Mutating a minibinder against a MarR family regulator

The target was a MarR family transcriptional regulator from Phyllobacteriaceae, or possibly one domain of it. The site was mostly helical, with several alanines and glycines lying among larger hydrophobic and charged residues.

Target sequence: MAANEIPPLSSRVLAVAGKIRQMRMAELAEKGLSEGHDDYLLGIHRNPGITMGDLASLLQISPSSTTKIAIRLEELGLIRREASRIDNRQNHAFLTDSGTAMANEIALGHAGYDAELATRLKGKDMERFVRILDRLEGRSEPVGKKPRKAGKKKDAGAKKKTAKSGKAK

Starting binder, 87 residues: GAYEYARREIRRLINPRLRRFFRDPMRLILSGPASRRGMLRFLKAAVRFFGEESGADPEEVERIERALERLSPEELVELLEIFVEED

Predicted complex (target, then binder):
């Protein structure tokens, strides 16, 4: 880190993410929650009734971690799980009323952090920054652009026109 | 009053292109209860951001923030709705 050295790009991205994580951890501690509980609650909030397997995939955590967090959040009265009517081995996750209130407080905190970060970026660079992040994540479509039509199949099933294909998965 | 003043000033300061970055979080928040403290924190941060974007002087931003501090929770919810409006 001496003068004139530029750290590797990935290290710089991780350093920024680390600072954001530290700020989010402080907010979580005030709420009696641990790291990851914010994304867990928000994942259920955006996807009520998500299966535990899909939640694990969404959050990119192990099934055992998913279950451990679920147990803790149930103990706090923030979520409940229901067995699937189709497959009793699957469980679906829902927020309780208290869980919804907590998820809203978490979302407010995230939005406040985002506004603070935006002052550092200047608003004119926000759109460019989001496009850069999309490229780093492997997305092909710029945020804020008109959506590419998904419809493109031949006349049989499709009728829309294929837009700029080349979307990354 | 304070609400009408804050609402008018926030609408004047918001850049509609940048508003979309807050829309999804605000939709989640508006789907249920939110604390006054949390809403006020977000609105102050947003007013500061958009004030700097629009070139508002710091005293103008402070006046808006003080108006926000006088609002009821219901009035703060109404201000959050500005952030979910269509572009």
């Amino acid at each position: 880190m001496a003068a004139n050295e530029i750290p590797p790009l990935s290290s710089r991205v991780l350093a920024v993410a680390g600072k954001i994580r530290q700020m989010r951890m402080a907010e979580l501690a005030e709420k009696g929650l641990s790291e990851g509980h914010d994304d867990y609650l928000l994942g259920i909030h955006r996807n009520p009734g998500i299966t535990m397997g899909d939640l694990a995939s969404l959050l990119q955590i192990s099934p055992s971690s998913t279950t451990k967090i679920a147990i803790r959040l149930e103990e706090l009265g923030l979520i409940r799980r229901e067995a699937s009517r189709i497959d009793n081995r699957q469980n679906h996750a829902f927020l309780t009323d208290s869980g919804t209130a907590m998820a809203n407080e978490i979302a407010l905190g995230h939005a406040g952090y985002d506004a603070e970060l935006a002052t550092r970026l200047k608003g004119k660079d926000m759109e460019r920054f989001v496009r850069i992040l999309d490229r780093l994540e492997g997305r092909s479509e710029p945020v804020g652009k008109k959506p590419r039509k998904a419809g493109k199949k031949k006349d049989a099933g499709a009728k829309k026109k294929t837009a700029k294909s080349g979307k990354a998965k | 009053g304070a609400y009408e003043y804050a609402r008018r000033e926030i609408r004047r300061l918001i850049n509609p292109r940048l508003r979309r970055f807050f829309r999804d979080p605000m939709r989640l928040i508006l789907s249920g209860p939110a604390s006054r403290r949390g809403m006020l924190r977000f609105l102050k941060a947003a007013v500061r951001f958009f004030g700097e974007e629009s070139g508002a002087d710091p005293e103008e931003v402070e006046r808006i923030e003080r108006a926000l501090e006088r609002l009821s929770p219901e009035e703060l919810v109404e201000l959050l709705e500005i952030f979910v409006e269509e572009d």

Every structure and outcome here was computed rather than measured, so real binding may differ.

The starting binder met the target through its second and third helices and the loop between them. Helix 2 stretched from R17 and F21, beside the target's E127, to L28 and I29, beside the target's H45 and L108 respectively. The loop hydrogen-bonded to the target's N104 and E105, while helix 3 laid F42 and F49 against the target's A111 and A118. Each round began from the running best, initially this design.

Round 1. Upon mutating L28Y in helix 2 and G38E in helix 3, the complex was predicted to form far less readily. L28 had rested against the target's H45 and R46; the tyrosine stayed on H45 and hydrogen-bonded to R46. G38 had grazed the target's E105 and L108, whereas the glutamate only brushed A101. The whole binder moved, bringing P25 and F42 onto the target's A111 and L108 but breaking the salt bridge from R17 to the target's E127 and loosening the packing of F21 and I29. Either larger side chain could have displaced it, and both mutations were dropped.

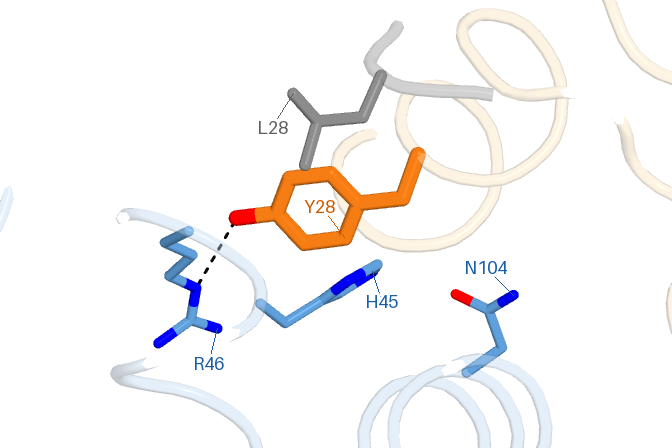
L28Y near the target's H45, R46 and N104, with the old binder laid onto the new pose; the old side chain is gray, the new one orange and target residues blue. Here and below, any dashes link polar atoms that lie close in one sampled model; only those that persist from model to model count as bonds in the text.

Round 2. The predicted outcome of F22L, in helix 2, was a less stable complex. The phenylalanine had lain against the target's D114 and A115, but the leucine found no lasting partner. Although the binder's E53 picked up the target's K122, the shorter side chain probably could not replace the reach and flat face of the ring. F22 stayed.

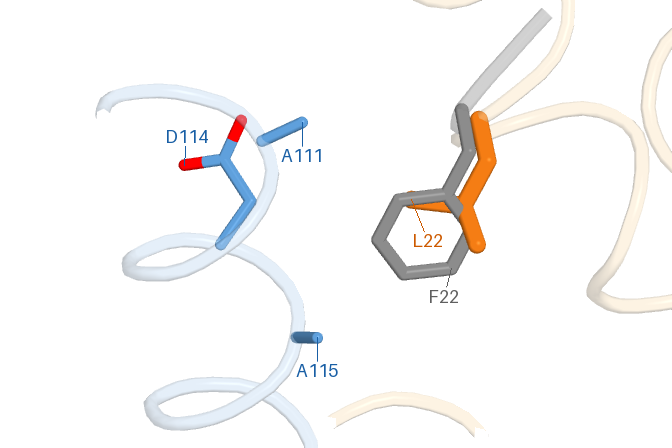
F22L with the target's A111, D114 and A115.

Round 3. The interaction made by the F21Y variant was expected to keep about the strength of the running best. Both rings at this helix 2 position covered the target's M126, E127 and V130, suggesting that the ring did the work and the hydroxyl was merely tolerated. Added contacts from the binder's R41, F42 and A45 brought no clear benefit, and F21 was retained.

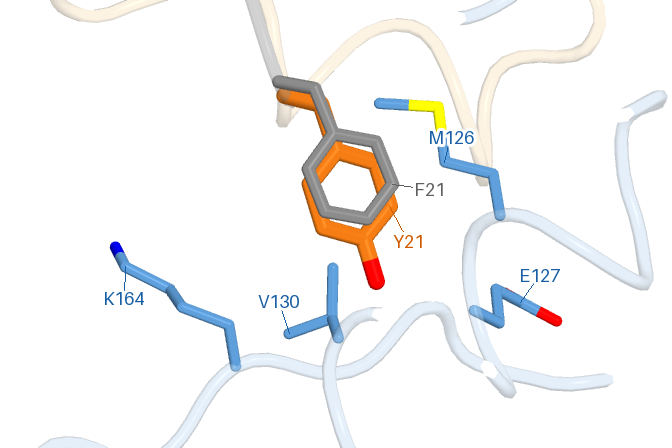
F21Y with the target's M126, E127, V130 and K164.

Round 4. Were the binder to take on G38D and A46D, both in helix 3, the predicted result would be a large loss of binding. The original small residues had sat just at the target's surface, G38 by E105 and L108, and A46 by A115. The variant could not be placed reliably, so its contacts were unknown. Burying carboxylates is costly, and an acid at position 38 might also be repelled by the target's E105, which would fit round 1. Neither aspartate was tested alone, and neither was kept.

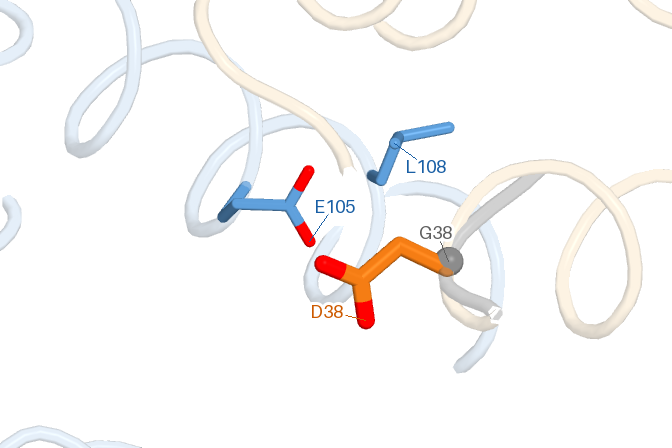
G38D with the target's E105 and L108, the variant laid onto the earlier design's pose.

Round 5. With A45M in helix 3, the modelled complex formed less readily. The alanine had lightly touched the target's G112 and A115, and the methionine settled against G112. Firmer contact did not help, perhaps because a long, flexible side chain fitted poorly where the two helices came close. The alanine remained.

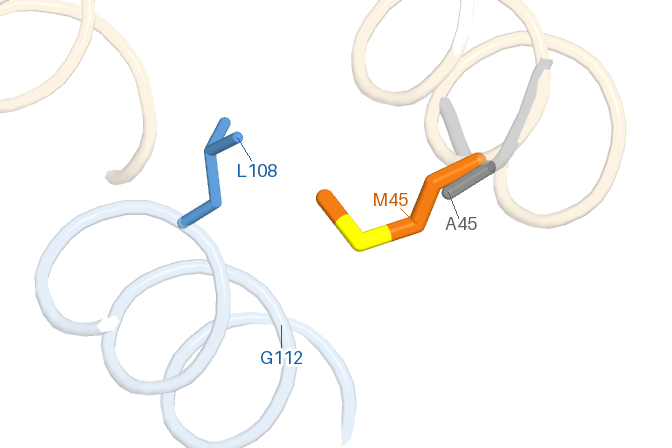
A45M with the target's L108 and G112, the old binder laid onto the new pose.

Round 6. I29V, in helix 2, was predicted to stabilize the complex greatly. Like the isoleucine, the valine hydrogen-bonded through its backbone to the target's N104 and nestled against A107 and L108. The difference appeared nearby, where the binder's M26 and F42 now also pressed on the target's L108. Removing one methylene group may have let these hydrophobic side chains close around the leucine. This variant became the running best.

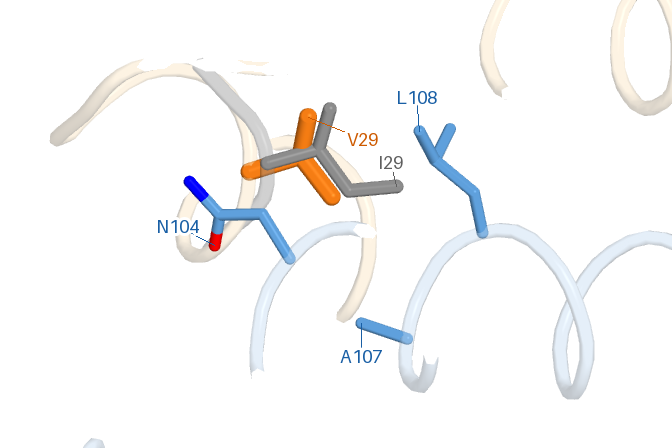
I29V with the target's N104, A107 and L108.

Round 7. The E52I variant roughly matched the running best in computed interaction strength. The glutamate, in helix 3, had only skimmed the target's T119 and K122, while the isoleucine leaned on T119. Hydrophobic contact at this edge of the site seemed to be worth little, and the mutation was not carried forward.

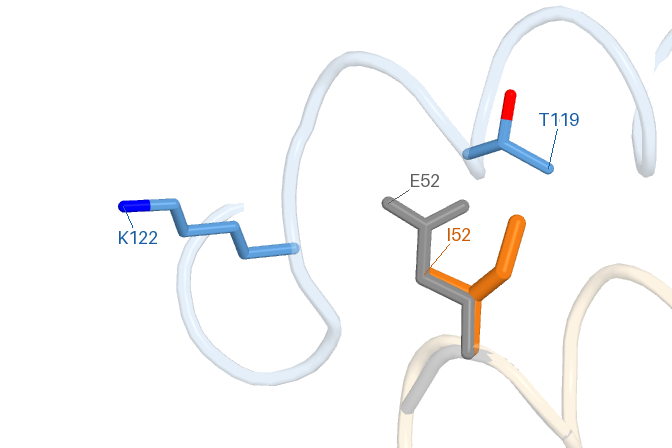
E52I with the target's T119 and K122.

Round 8. Were the binder to adopt F42W in helix 3, a large loss of binding would be expected. The tryptophan preserved the phenylalanine's contacts with the target's L108 and A111 and even added a hydrogen bond to the A111 backbone, so the contacts did not explain the result. The larger ring may have strained a snug fit. F42 was kept.

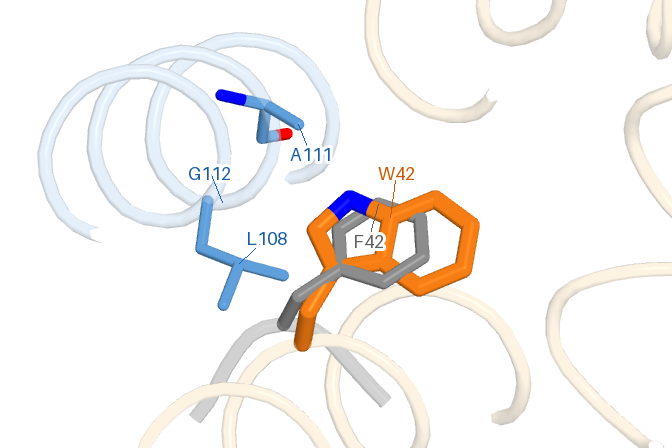
F42W with the target's L108, A111 and G112.

Round 9. Upon F22Y in helix 2, the complex was predicted to form less readily. The ring still met the target's A115 but exchanged D114 for A111, possibly to make room for its hydroxyl. Both leucine and tyrosine had now given up the D114 contact, suggesting that this spot suited phenylalanine's particular shape. The running best stood.

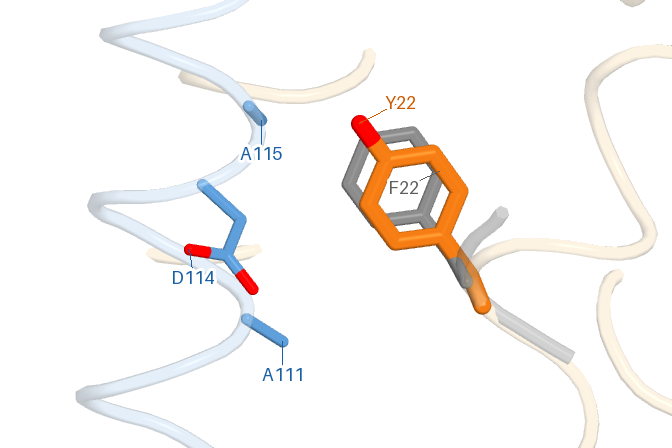
F22Y with the target's A111, D114 and A115.

Round 10. The computed outcome of R17G in helix 2 with G32N in the loop was a much less stable complex. Glycine could not maintain the arginine's salt bridge to the target's E127. The asparagine rested on the target's T100, where G32 had by now only grazed T100 and N104. Meanwhile V29 lost its backbone hydrogen bond to the target's N104, and F22 and P33 came off the target's D114 and A101. The missing charge, a distorted loop or both could have been responsible, and the pair was discarded.

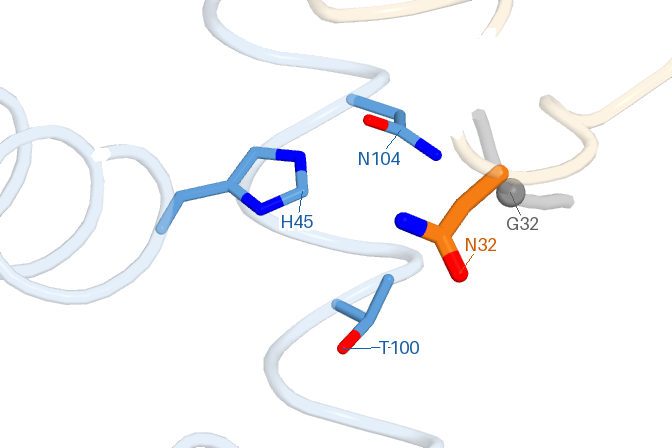
G32N with the target's H45, T100 and N104.

Round 11. The interaction made by the variant with R17K in helix 2 and A34H in the loop was predicted to be far weaker than that of the running best. Lysine kept the positive charge but, being shorter than arginine, scarcely reached the target's E127. A34 had brushed the target's E105 and L108, and the histidine made no consistent contact. As in round 10, both the salt bridge and the bond from V29 to the target's N104 disappeared, so their effects could not be separated. Neither mutation was kept.

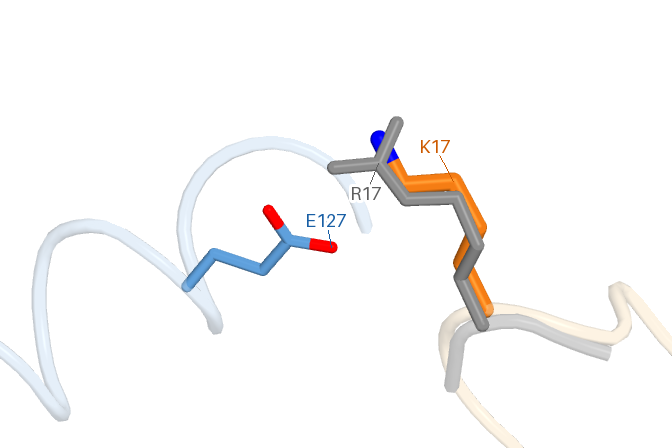
R17K with the target's E127.

Round 12. Were the binder to take on A45P and E52K, both in helix 3, the predicted result would be improved binding. A45 had by now come to rest on the target's G112, and the proline reached both G112 and E116. The lysine hydrogen-bonded to the backbone of the target's T119, which the glutamate had only skimmed. The binder's R41 and F42 also closed onto the target's G112, and R41 gained a salt bridge to E116. Proline often disrupts helices, but here its compact ring may have seated the helix better than methionine did. The lysine could equally have helped, and the two entered the running best together.

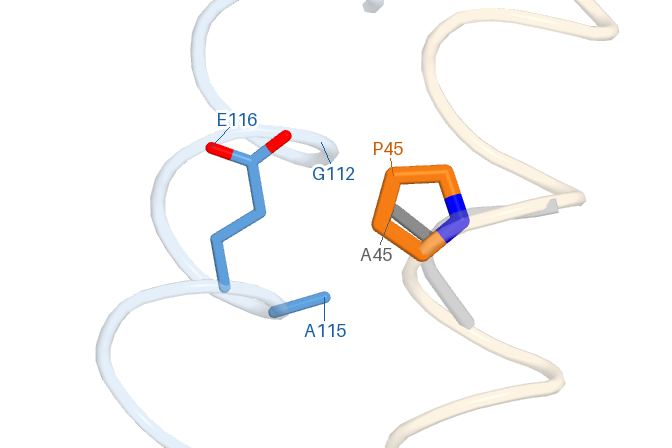
A45P with the target's G112, A115 and E116.

Round 13. With R41Q in helix 3, the modelled complex formed about as readily. The arginine had made salt bridges to the target's E27 and E116 and lain over G112; the glutamine hydrogen-bonded to E27 and lay over G109. A neutral polar group apparently sufficed, perhaps because salt bridges near solvent often contribute little. R41 stayed.

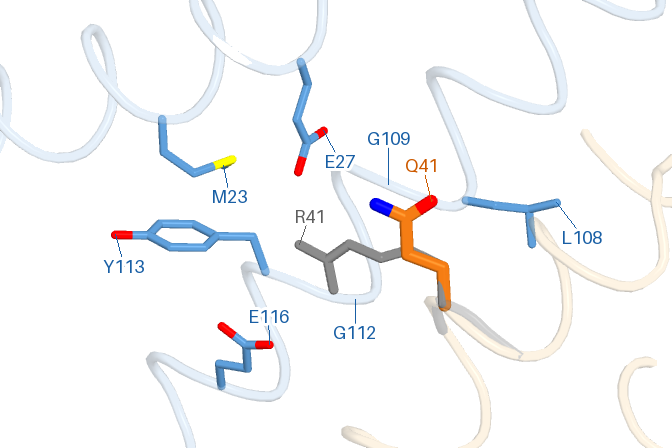
R41Q with the target's M23, E27, L108, G109, G112, Y113 and E116.

Round 14. P33F in the loop with F42H in helix 3 was predicted to destabilize the complex severely. P33 had sat against the target's A101, its backbone bonded to N104, and F42 had covered the target's L108, A111 and G112. No dependable binding position emerged for the variant. Losing the proline could have loosened the loop, and a polar histidine could have suited the hydrophobic patch poorly, but the round did not distinguish these. Both were dropped.

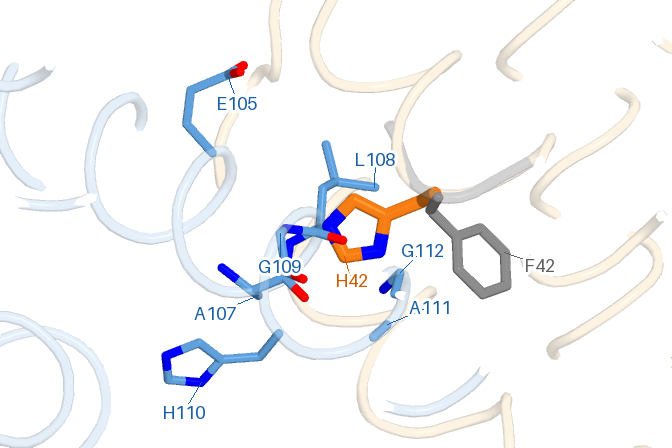
F42H with the target's E105 and A107 through G112, the variant laid onto the earlier design's pose.

Round 15. The E53L variant was expected to interact about as strongly as the running best. The glutamate, in helix 3, had hydrogen-bonded to the backbone of the target's G123, which the leucine merely brushed. That peripheral bond seemed dispensable, but leucine offered no advantage, and E53 remained.

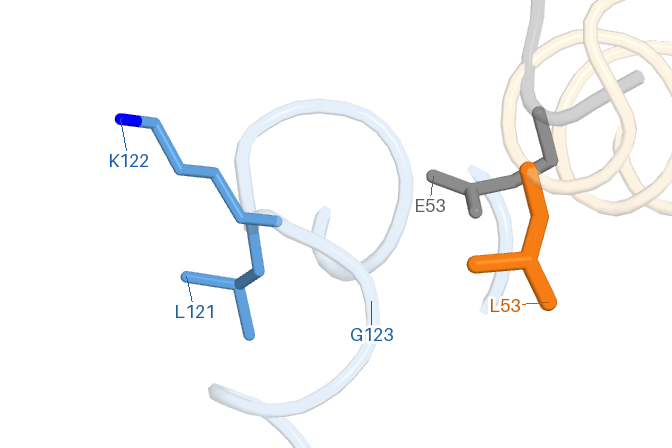
E53L with the target's L121, K122 and G123.

The best design overall came from round 12 and carried I29V, A45P and E52K. It was predicted to bind far better than the start, with a confidently modelled interface in which the binder's R20, rather than R17, paired with the target's E127.

Final sequence: GAYEYARREIRRLINPRLRRFFRDPMRLVLSGPASRRGMLRFLKPAVRFFGKESGADPEEVERIERALERLSPEELVELLEIFVEED

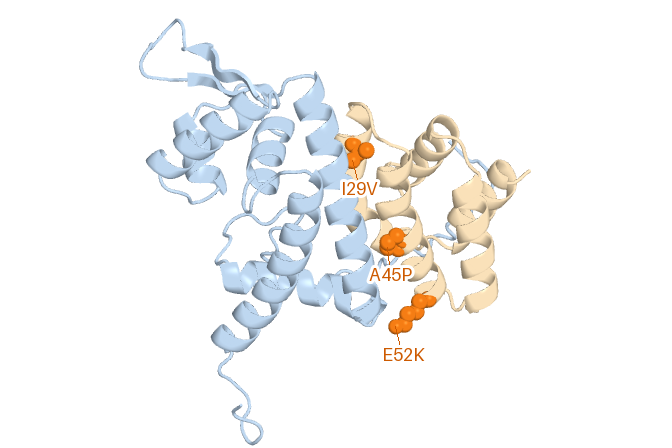
The final complex, with the target pale blue, the binder pale orange and the side chains that differ from the start as orange spheres.

For this target, the predictions favor closely fitted hydrophobic side chains along its helix from L108 to A115. On the binder, that means valine at 29, with M26 and F42 joining it around the target's L108, and phenylalanine at 22 against the target's D114 and A115. Position 21 accepts phenylalanine or tyrosine over the target's M126 and V130. A compact proline at 45, by the target's G112, is favored together with lysine at 52. The predictions also favor preserving the backbone bonds from V29 and P33 to the target's N104 and an arginine near its E127, although neither feature was tested in isolation. Positions 41, 52 and 53 are more forgiving. The changes to avoid are tryptophan at 42, methionine at 45 and leucine or tyrosine at 22. On the weaker evidence of paired mutations, so are acids at 38 and 46, tyrosine at 28, histidine at 42, shorter residues at 17 and added bulk at loop positions 32 to 34.